# A helical minibinder on a periplasmic hemin-binding protein

The target is a periplasmic hemin-binding protein from Enterobacteriaceae, and the binder is a helical miniprotein of 88 residues.

Target sequence: MLFILSHGGMNTLVAGQHTAADGAIRAAGLQNAMQGFDHYRAMSQEGVAASQADLVVISADGLKGMGGEAGLWKLPGLAQTPAGRHKQLLTIDDMALLGFGPRTPQAIIALRNKAEQLP

Starting design: SEEERRRLKRSLGPKAKMALIGAMDIVVLAELNGPKDPKRTRRRMLRHMKKALADVTPKQKRLLRKVRKDMLARLDRAEAAAKAAANQ

This is the structural model for those sequences.
């Protein structure tokens, strides 16, 4: 799965290793599609397409800032992934992985439940 | 308090927000994996929080200090949990 970090007025970033998102993905028994780098990088068409991600994860505020799902699926490289072809998206609460509260267990459960629902 | 934290997150400029996210990454990873070096983990988290506090309003600063206190408590609990697990 691929975690996208988006903020209004900033470039779209992807979460690599040693992030809260990566930690939650691993704790759910799942695999982060973004390997080989730490923290955050600018999203690239080549890196996204090569990832072959089957699920996109984004915060509710991040998705809203992109103009919703329609804007999300226009991001470069996503159409060339299983997630983009099957429109597989999980929206998480902003406080779950990118907030300051203790909602990480709920985020792990949501990741696992969504992964079990993938075709 | 959760609503105050949502408003704080949304009101921060990009640099402060990324610094806060960096501090939160450290705390969450320590909770999930246990801190290998608790003193270094606290120091790294505090360095990120110093950056987040550098250019904020007095109201934001007050809320960020509360968040920093909570992060320290979370790191303390993560250290204690790791010690308890190691003794089993």

In the starting design, helix 2 lies across the target. Near its beginning, M18 and I21 rest on the target's strand residues L5 and Y40. D25 sits midway along, and V28, L29 and L32 continue over the target's H18 to G23. Helix 1 offers charged side chains to the target's D61, D93 and R103, while helices 1, 2 and 4 together surround the target's loop residue F100.

Every structure and outcome here is computed, and nothing has been measured. Each step edits the best design so far and is compared with it. Residues belong to the binder unless identified as the target's.

## Helix 2 and its neighbours in helix 1

The first step is E2D+R5N+M18V. In helix 1, E2 touches the target's M95 and forms a salt bridge with its R103, while R5 lies against the target's F100 and hydrogen-bonds to that residue's backbone. M18 nestles among the target's L5, M10, L13 and Y40. Adding these edits should make little difference to predicted binding, and the starting design stays. D2 keeps the salt bridge, N5 still touches the target's F100, and V18 makes no lasting contact. A new salt bridge from K9 to the target's D94 may offset the lost packing.

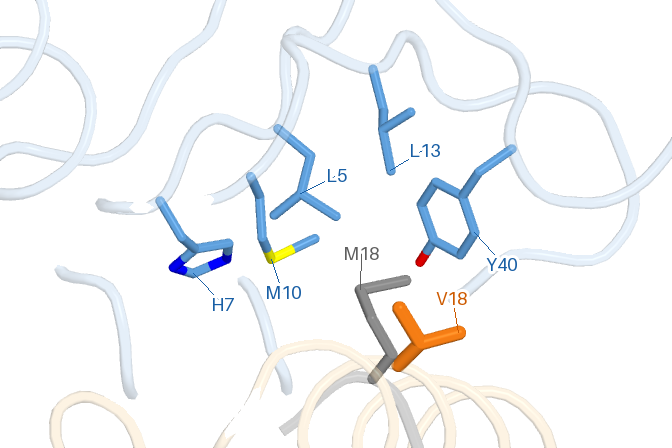
M18V beside the target's L5, H7, M10, L13 and Y40, with the old side chain gray, the new one orange and target residues blue. Throughout, dashed lines are the polar contacts of just the one model drawn; the description keeps to bonds found in a majority of the models.

Next comes D25N. The aspartate rests against the target's T19 and hydrogen-bonds to its A20 backbone and to its Y40. Against the target, this variant is predicted to perform far worse than the best design so far. The model cannot place it with confidence. Asparagine is almost the same size but loses the charge and turns an acceptor oxygen into a donor group, so the site probably depends on a carboxylate accepting hydrogen bonds.

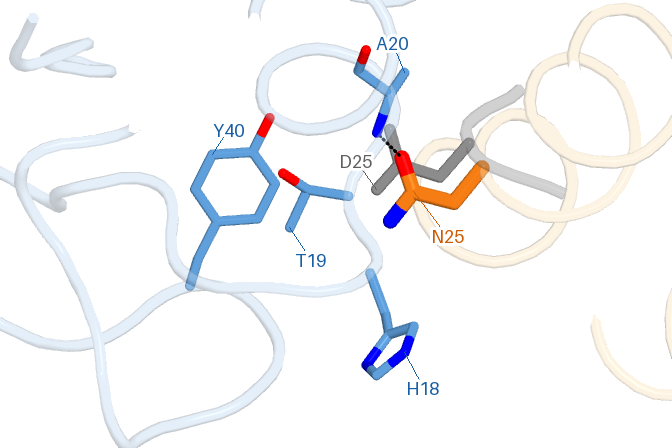
D25N with the target's H18, T19, A20 and Y40.

M24F changes the neighbouring methionine, which lies on the target's G99 and F100. With this edit present, the binder's modelled grip stays about the same, and M24 is retained. The ring keeps those contacts and reaches the target's A20, L97 and L98, while L32 loses touch with the target's T104. Broader hydrophobic coverage here apparently brings no net gain.

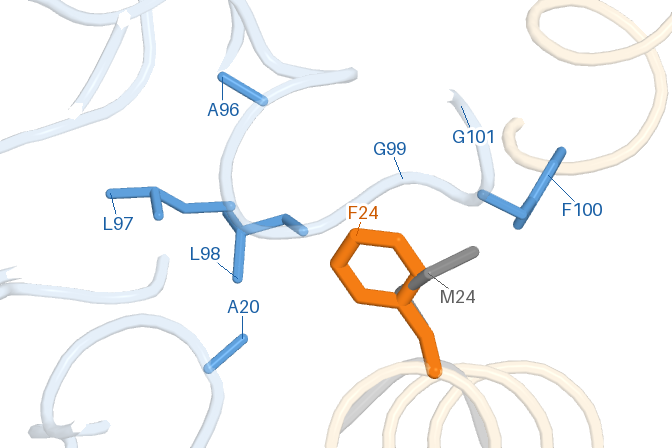
M24F with the target's A20 and its stretch from A96 to G101.

K17N shortens a helix 2 lysine that leans on the target's H7. In the prediction, the mutant looks like an even trade, and it is not kept. Asparagine touches the same histidine, which suggests that this contact needs neither the charge nor the length of lysine.

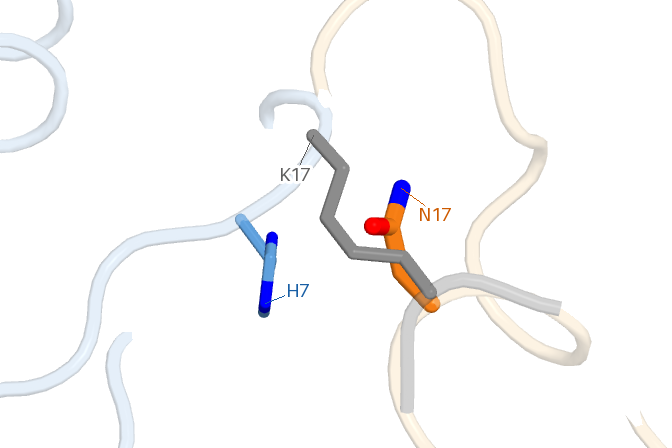
K17N next to the target's H7.

L20I swaps in an isomer of the leucine that sits against the target's F100. Adding it should leave predicted binding much as it is, so leucine stays. Isoleucine meets the same ring. Elsewhere, K9 pairs with the target's D94 and L12 reaches its F100, while R10 loses its salt bridge to the target's D61 and L32 slips off its T104. These small rearrangements may cancel.

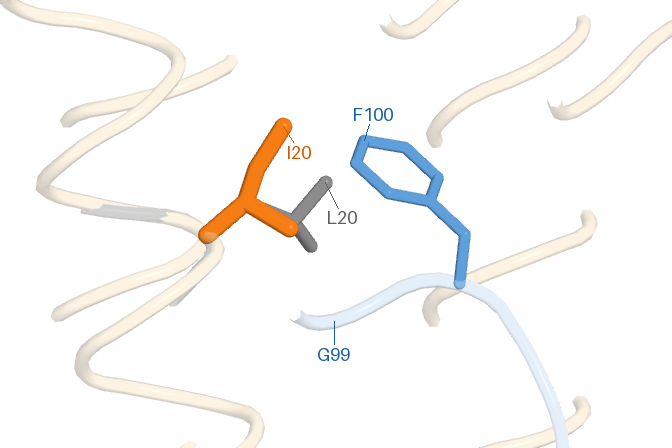
L20I with the target's G99 and F100.

## Along the target's F100 loop and the surface around A20

R5M+M24N changes two residues that touch the target's F100, R5 with a hydrogen bond to its backbone and M24 with additional packing on the target's G99. This variant is predicted to outperform the starting design and becomes the best design so far. M5 lies against the target's M95 and F100, and N24 hydrogen-bonds to the backbone of its L97 and G99. K17 loses contact with the target's H7, and M18 with its M10. A loop exposes backbone polar groups as well as greasy side chains, and the pair plausibly serves both, though neither edit is tested alone.

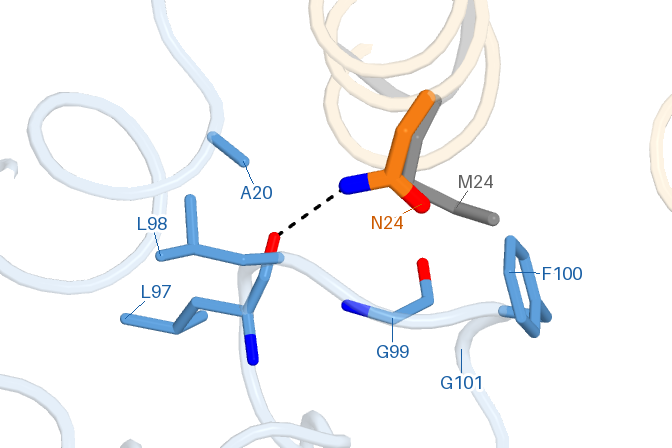
M24N with the target's A20 and its L97 to G101.

V28Y+L29F puts aromatic rings farther along helix 2, where V28 touches the target's A20 and L29 its H18 and T19. With both present, the modelled hold on the target loosens sharply, and the edits are dropped. No reliable bound arrangement emerges. The helix may sit too close to the target here to accommodate one or both rings.

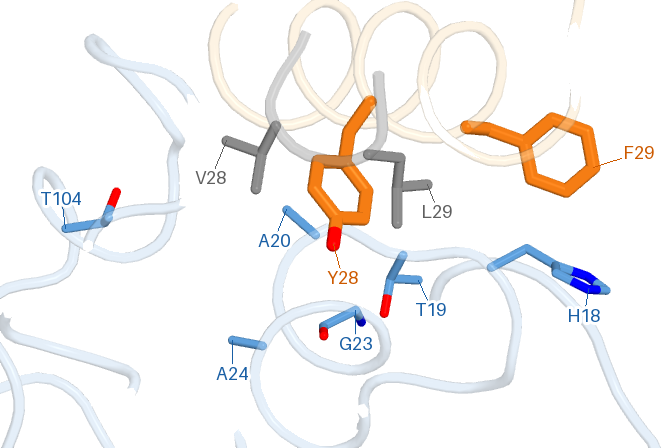
V28Y+L29F with the target's H18, T19, A20, G23, A24 and T104.

N24R+D25W replaces adjacent polar residues. N24 bonds to the target's L97 and G99 backbone, while D25 touches its T19 and Y40 and hydrogen-bonds to its A20 and Y40. Computationally, this mutant looks like a large step backward, and its position on the target becomes uncertain. Given the result for D25N, losing the carboxylate could be explanation enough, so little can be said about arginine at position 24.

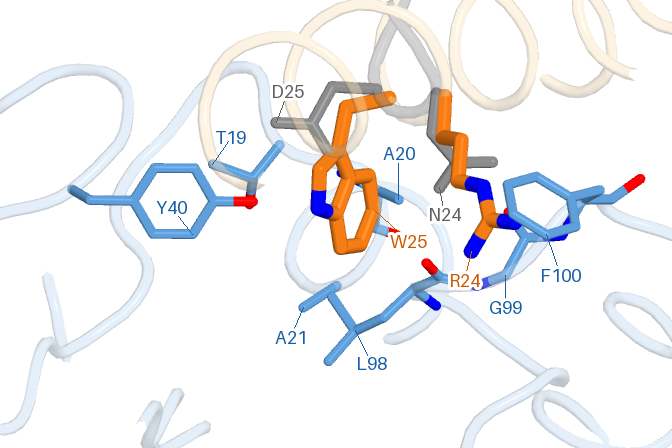
N24R+D25W laid onto the earlier design's pose, with the target's T19, A20, A21, Y40 and L98 to F100.

## Positions outside the contact surface

S1G changes the binder's first residue, which has no persistent contact with the target. Adding it should make predicted binding tighter, and it is carried forward alongside R5M+M24N. Glycine makes no contact either, although M18 regains its touch on the target's M10. The contacts do not explain how so remote an edit helps.

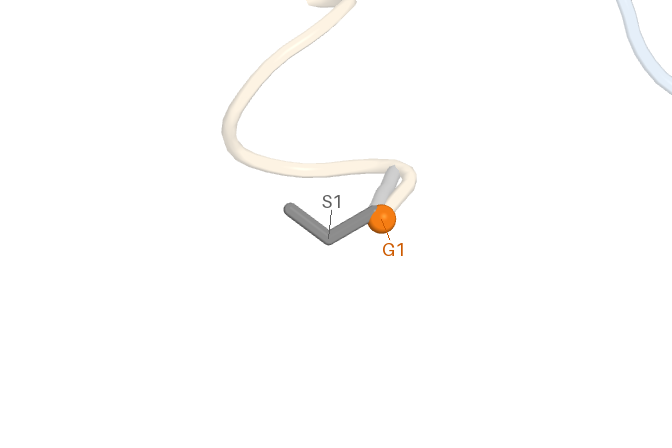
S1G, with no target residue near enough to be drawn.

G13K adds a charged side chain to the loop before helix 2, where glycine makes no steady contact. The variant is predicted to perform on par with the best design so far and is set aside. Lysine finds no partner, and the only gain is a contact between E2 and the target's M95. The loop appears to tolerate a side chain without using it.

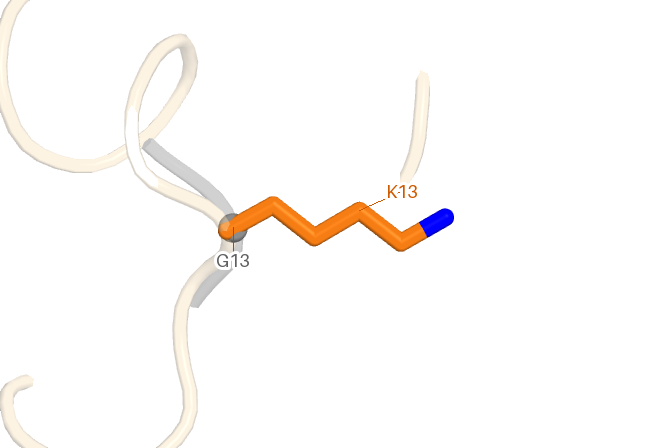
G13K, with no target residue in drawing range.

L53K alters a helix 3 leucine that also stays clear of the target. With lysine present, the modelled grip is essentially unchanged, and leucine remains. The new side chain likewise makes no lasting contact, probably because it lies away from the binding face.

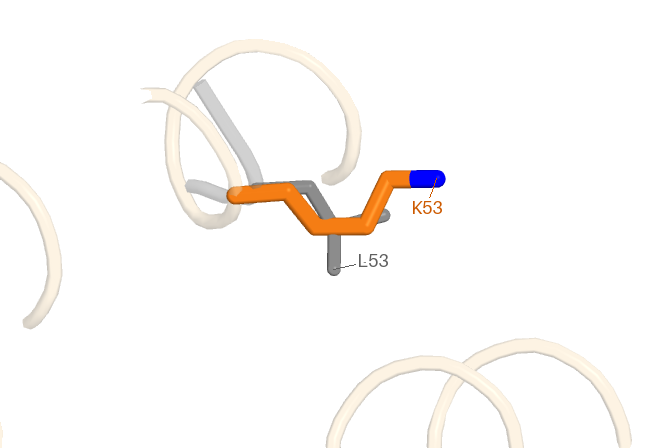
L53K, with no target residue close enough to show.

## Charged and polar contacts and the packing around them

R10L+V67F edits helices 1 and 4. R10 forms a salt bridge with the target's D61, and V67 touches its F100. The mutant looks like a step backward in the prediction and is discarded. L10 has no steady partner, while F67 still meets the target's F100. E2 gains contact with the target's M95, but K9 loses a hydrogen bond to its D94 backbone. The missing charge pair may matter, yet it also disappears with L20I at no evident cost, so the larger residue at position 67 could share responsibility.

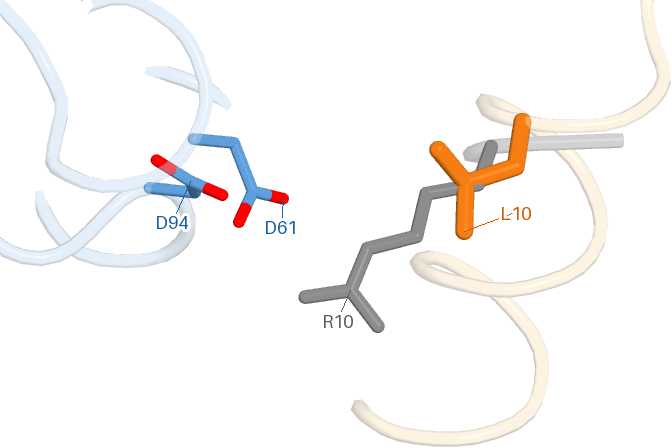
R10L with the target's D61 and D94.

D25T places a short hydroxyl-bearing residue where aspartate lies against the target's T19 and Y40 and bonds to its A20 backbone and Y40. Adding it should make predicted binding far weaker, so D25 stays. The model finds no dependable placement. Threonine can hydrogen-bond, but its single neutral oxygen seems a poor substitute for a carboxylate that can engage separate donors.

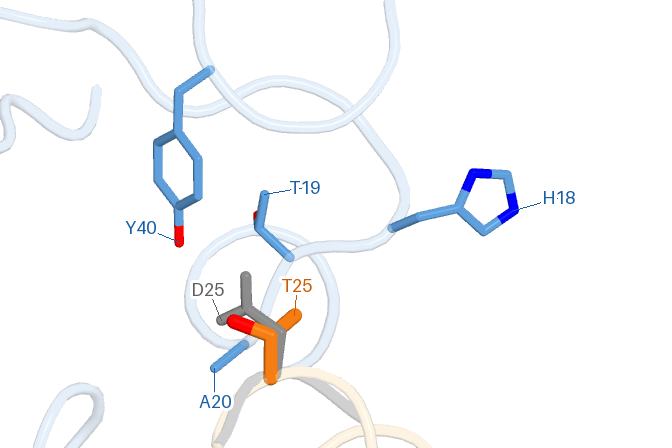
D25T laid onto the earlier design's pose, with the target's H18, T19, A20 and Y40.

N24H+L32F introduces two rings into helix 2. At this stage N24 bonds to the target's L97 backbone and touches its L98, while L32 rests on its G23 and T104. This variant is predicted to perform far worse and is not kept. H24 touches the target's L97, G99 and F100 but makes no backbone hydrogen bond. F32 spreads onto the target's A24, A27 and I108 as well, and D25 no longer packs against its Y40. The added bulk may disturb the seating of the helix around D25, so that wider contact accompanies a poorer fit.

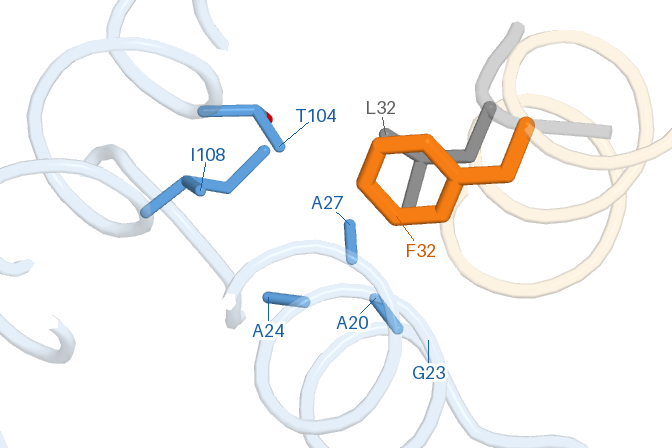
L32F with the target's A20, G23, A24, A27, T104 and I108.

R10Y+L29K replaces the arginine paired with the target's D61 and the leucine covering its H18 and T19. With these edits present, the computed hold weakens greatly, and both are dropped. No trustworthy complex results. Losing a salt bridge and putting a charge on a packing position are both plausible causes, and this step cannot separate them.

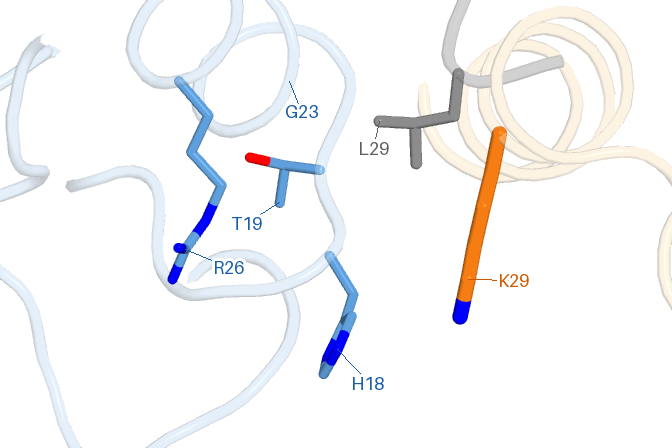
L29K with the target's H18, T19, G23 and R26.

## The target's H7 patch and the span from A20 to G101

K9M+K17F makes two lysines hydrophobic. K9 hydrogen-bonds to the target's D94 backbone, and K17 touches its H7 and M10. The mutant looks like an improvement in the model and becomes the best design so far. M9 settles on the target's L98, and F17 covers its L5, H7 and M10. Nearby, the L12 backbone bonds to the target's H7 and P14 reaches its G9, while E2 again touches its M95. The ring plausibly fills out a largely nonpolar patch, though the gain belongs to the pair.

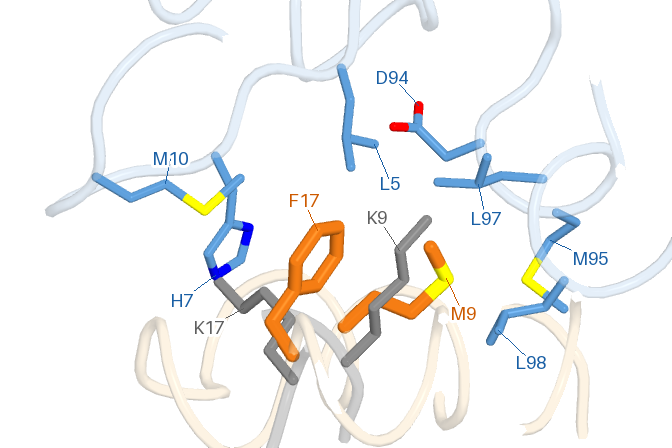
K9M+K17F with the target's L5, H7, M10, D94, M95, L97 and L98.

D25M+V28L removes the aspartate's hydrogen bonds to the target's A20 and Y40 and enlarges the valine that also touches its A20. Adding these edits should make predicted binding much weaker, and neither is kept. The bound arrangement is again uncertain. Methionine cannot reproduce the carboxylate's bonding, which agrees with the other replacements of D25 and leaves the effect of L28 unknown.

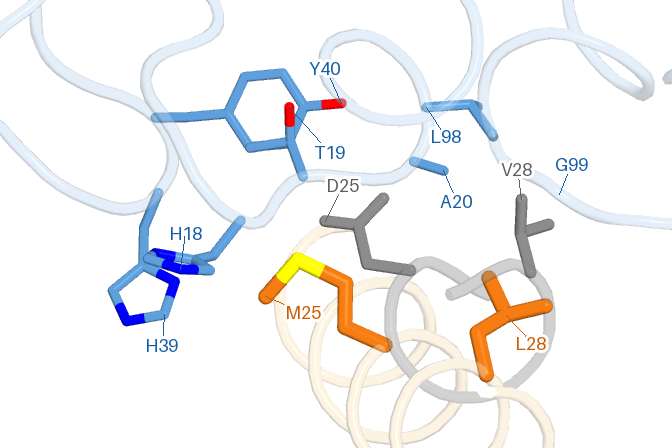
D25M+V28L with the target's H18, T19, A20, H39, Y40, L98 and G99.

M9K+E31D+R74E restores a lysine and changes two charged residues. M9 lies on the target's L98, E31 has no steady contact, and R74 in helix 4 only grazes the target's L98 and G101. This variant is predicted to beat the best design so far, and all three edits are kept. K9 hydrogen-bonds to the backbone of the target's D94 and L98, E74 rests on its G101, and D31 brushes that same glycine. In addition, I21 meets the target's L5, N24 bonds to its F100 backbone, and V28 reaches its T104. Closer pairing with the loop is a likely reason, although no edit is isolated. The result also suggests that M9 is dispensable once F17 is present.

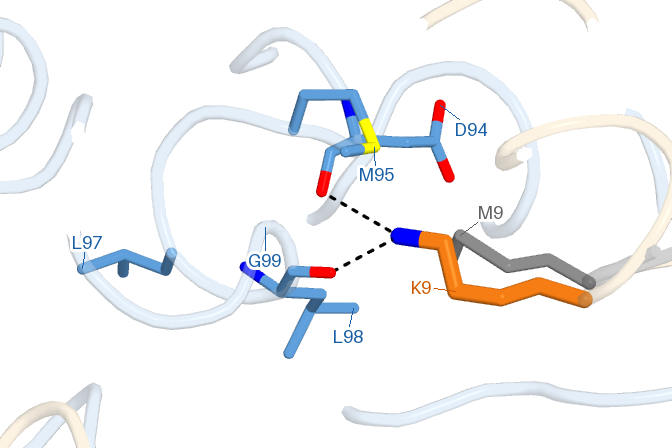
M9K with the target's D94, M95, L97, L98 and G99.

## The whole interface

The best design overall carries S1G+R5M+K17F+M24N+E31D+R74E. It is predicted to bind far better than the starting design, and its interface is modelled with confidence.

Final design: GEEEMRRLKRSLGPKAFMALIGANDIVVLADLNGPKDPKRTRRRMLRHMKKALADVTPKQKRLLRKVRKDMLAELDRAEAAAKAAANQ

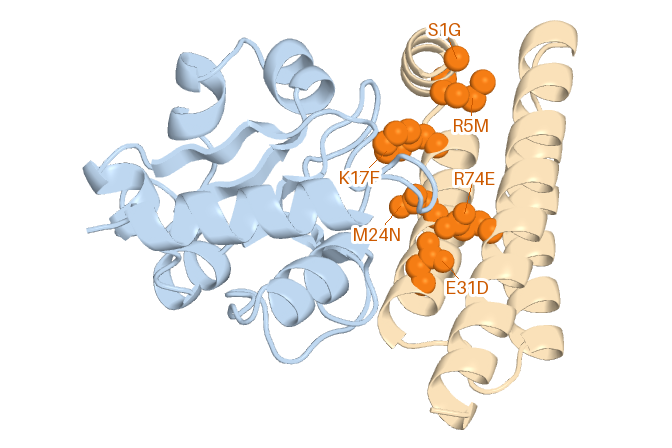
The final complex, with the target pale blue, the binder pale orange and side chains that differ from the start as orange spheres.

Above all, the predictions favor aspartate at position 25, hydrogen-bonded to the target's A20 backbone and Y40. Every variant replacing it fares far worse, including the single edits to asparagine and threonine.

On either side, they favor hydrophobic residues of suitable size. F17, M18 and I21 cover the target's patch around L5, H7, M10 and Y40, although a variant with valine at position 18 holds its own. V28, L29 and L32 provide compact aliphatic packing on the target's H18 to G23 and T104. Aromatic bulk at these three positions and lysine at 29 are best avoided, with the caution that each is tested only alongside another edit.

Along the target's loop from D93 to R103, the predictions favor mixed chemistry. K9 and N24 bond to the backbone, M5 covers the target's M95, and L20, V67 and M71 surround its F100. At the rim, the favored design keeps E2, R6 and R10 paired with the target's R103, D93 and D61. A larger side chain that merely touches more of the target is no sure route to tighter predicted binding.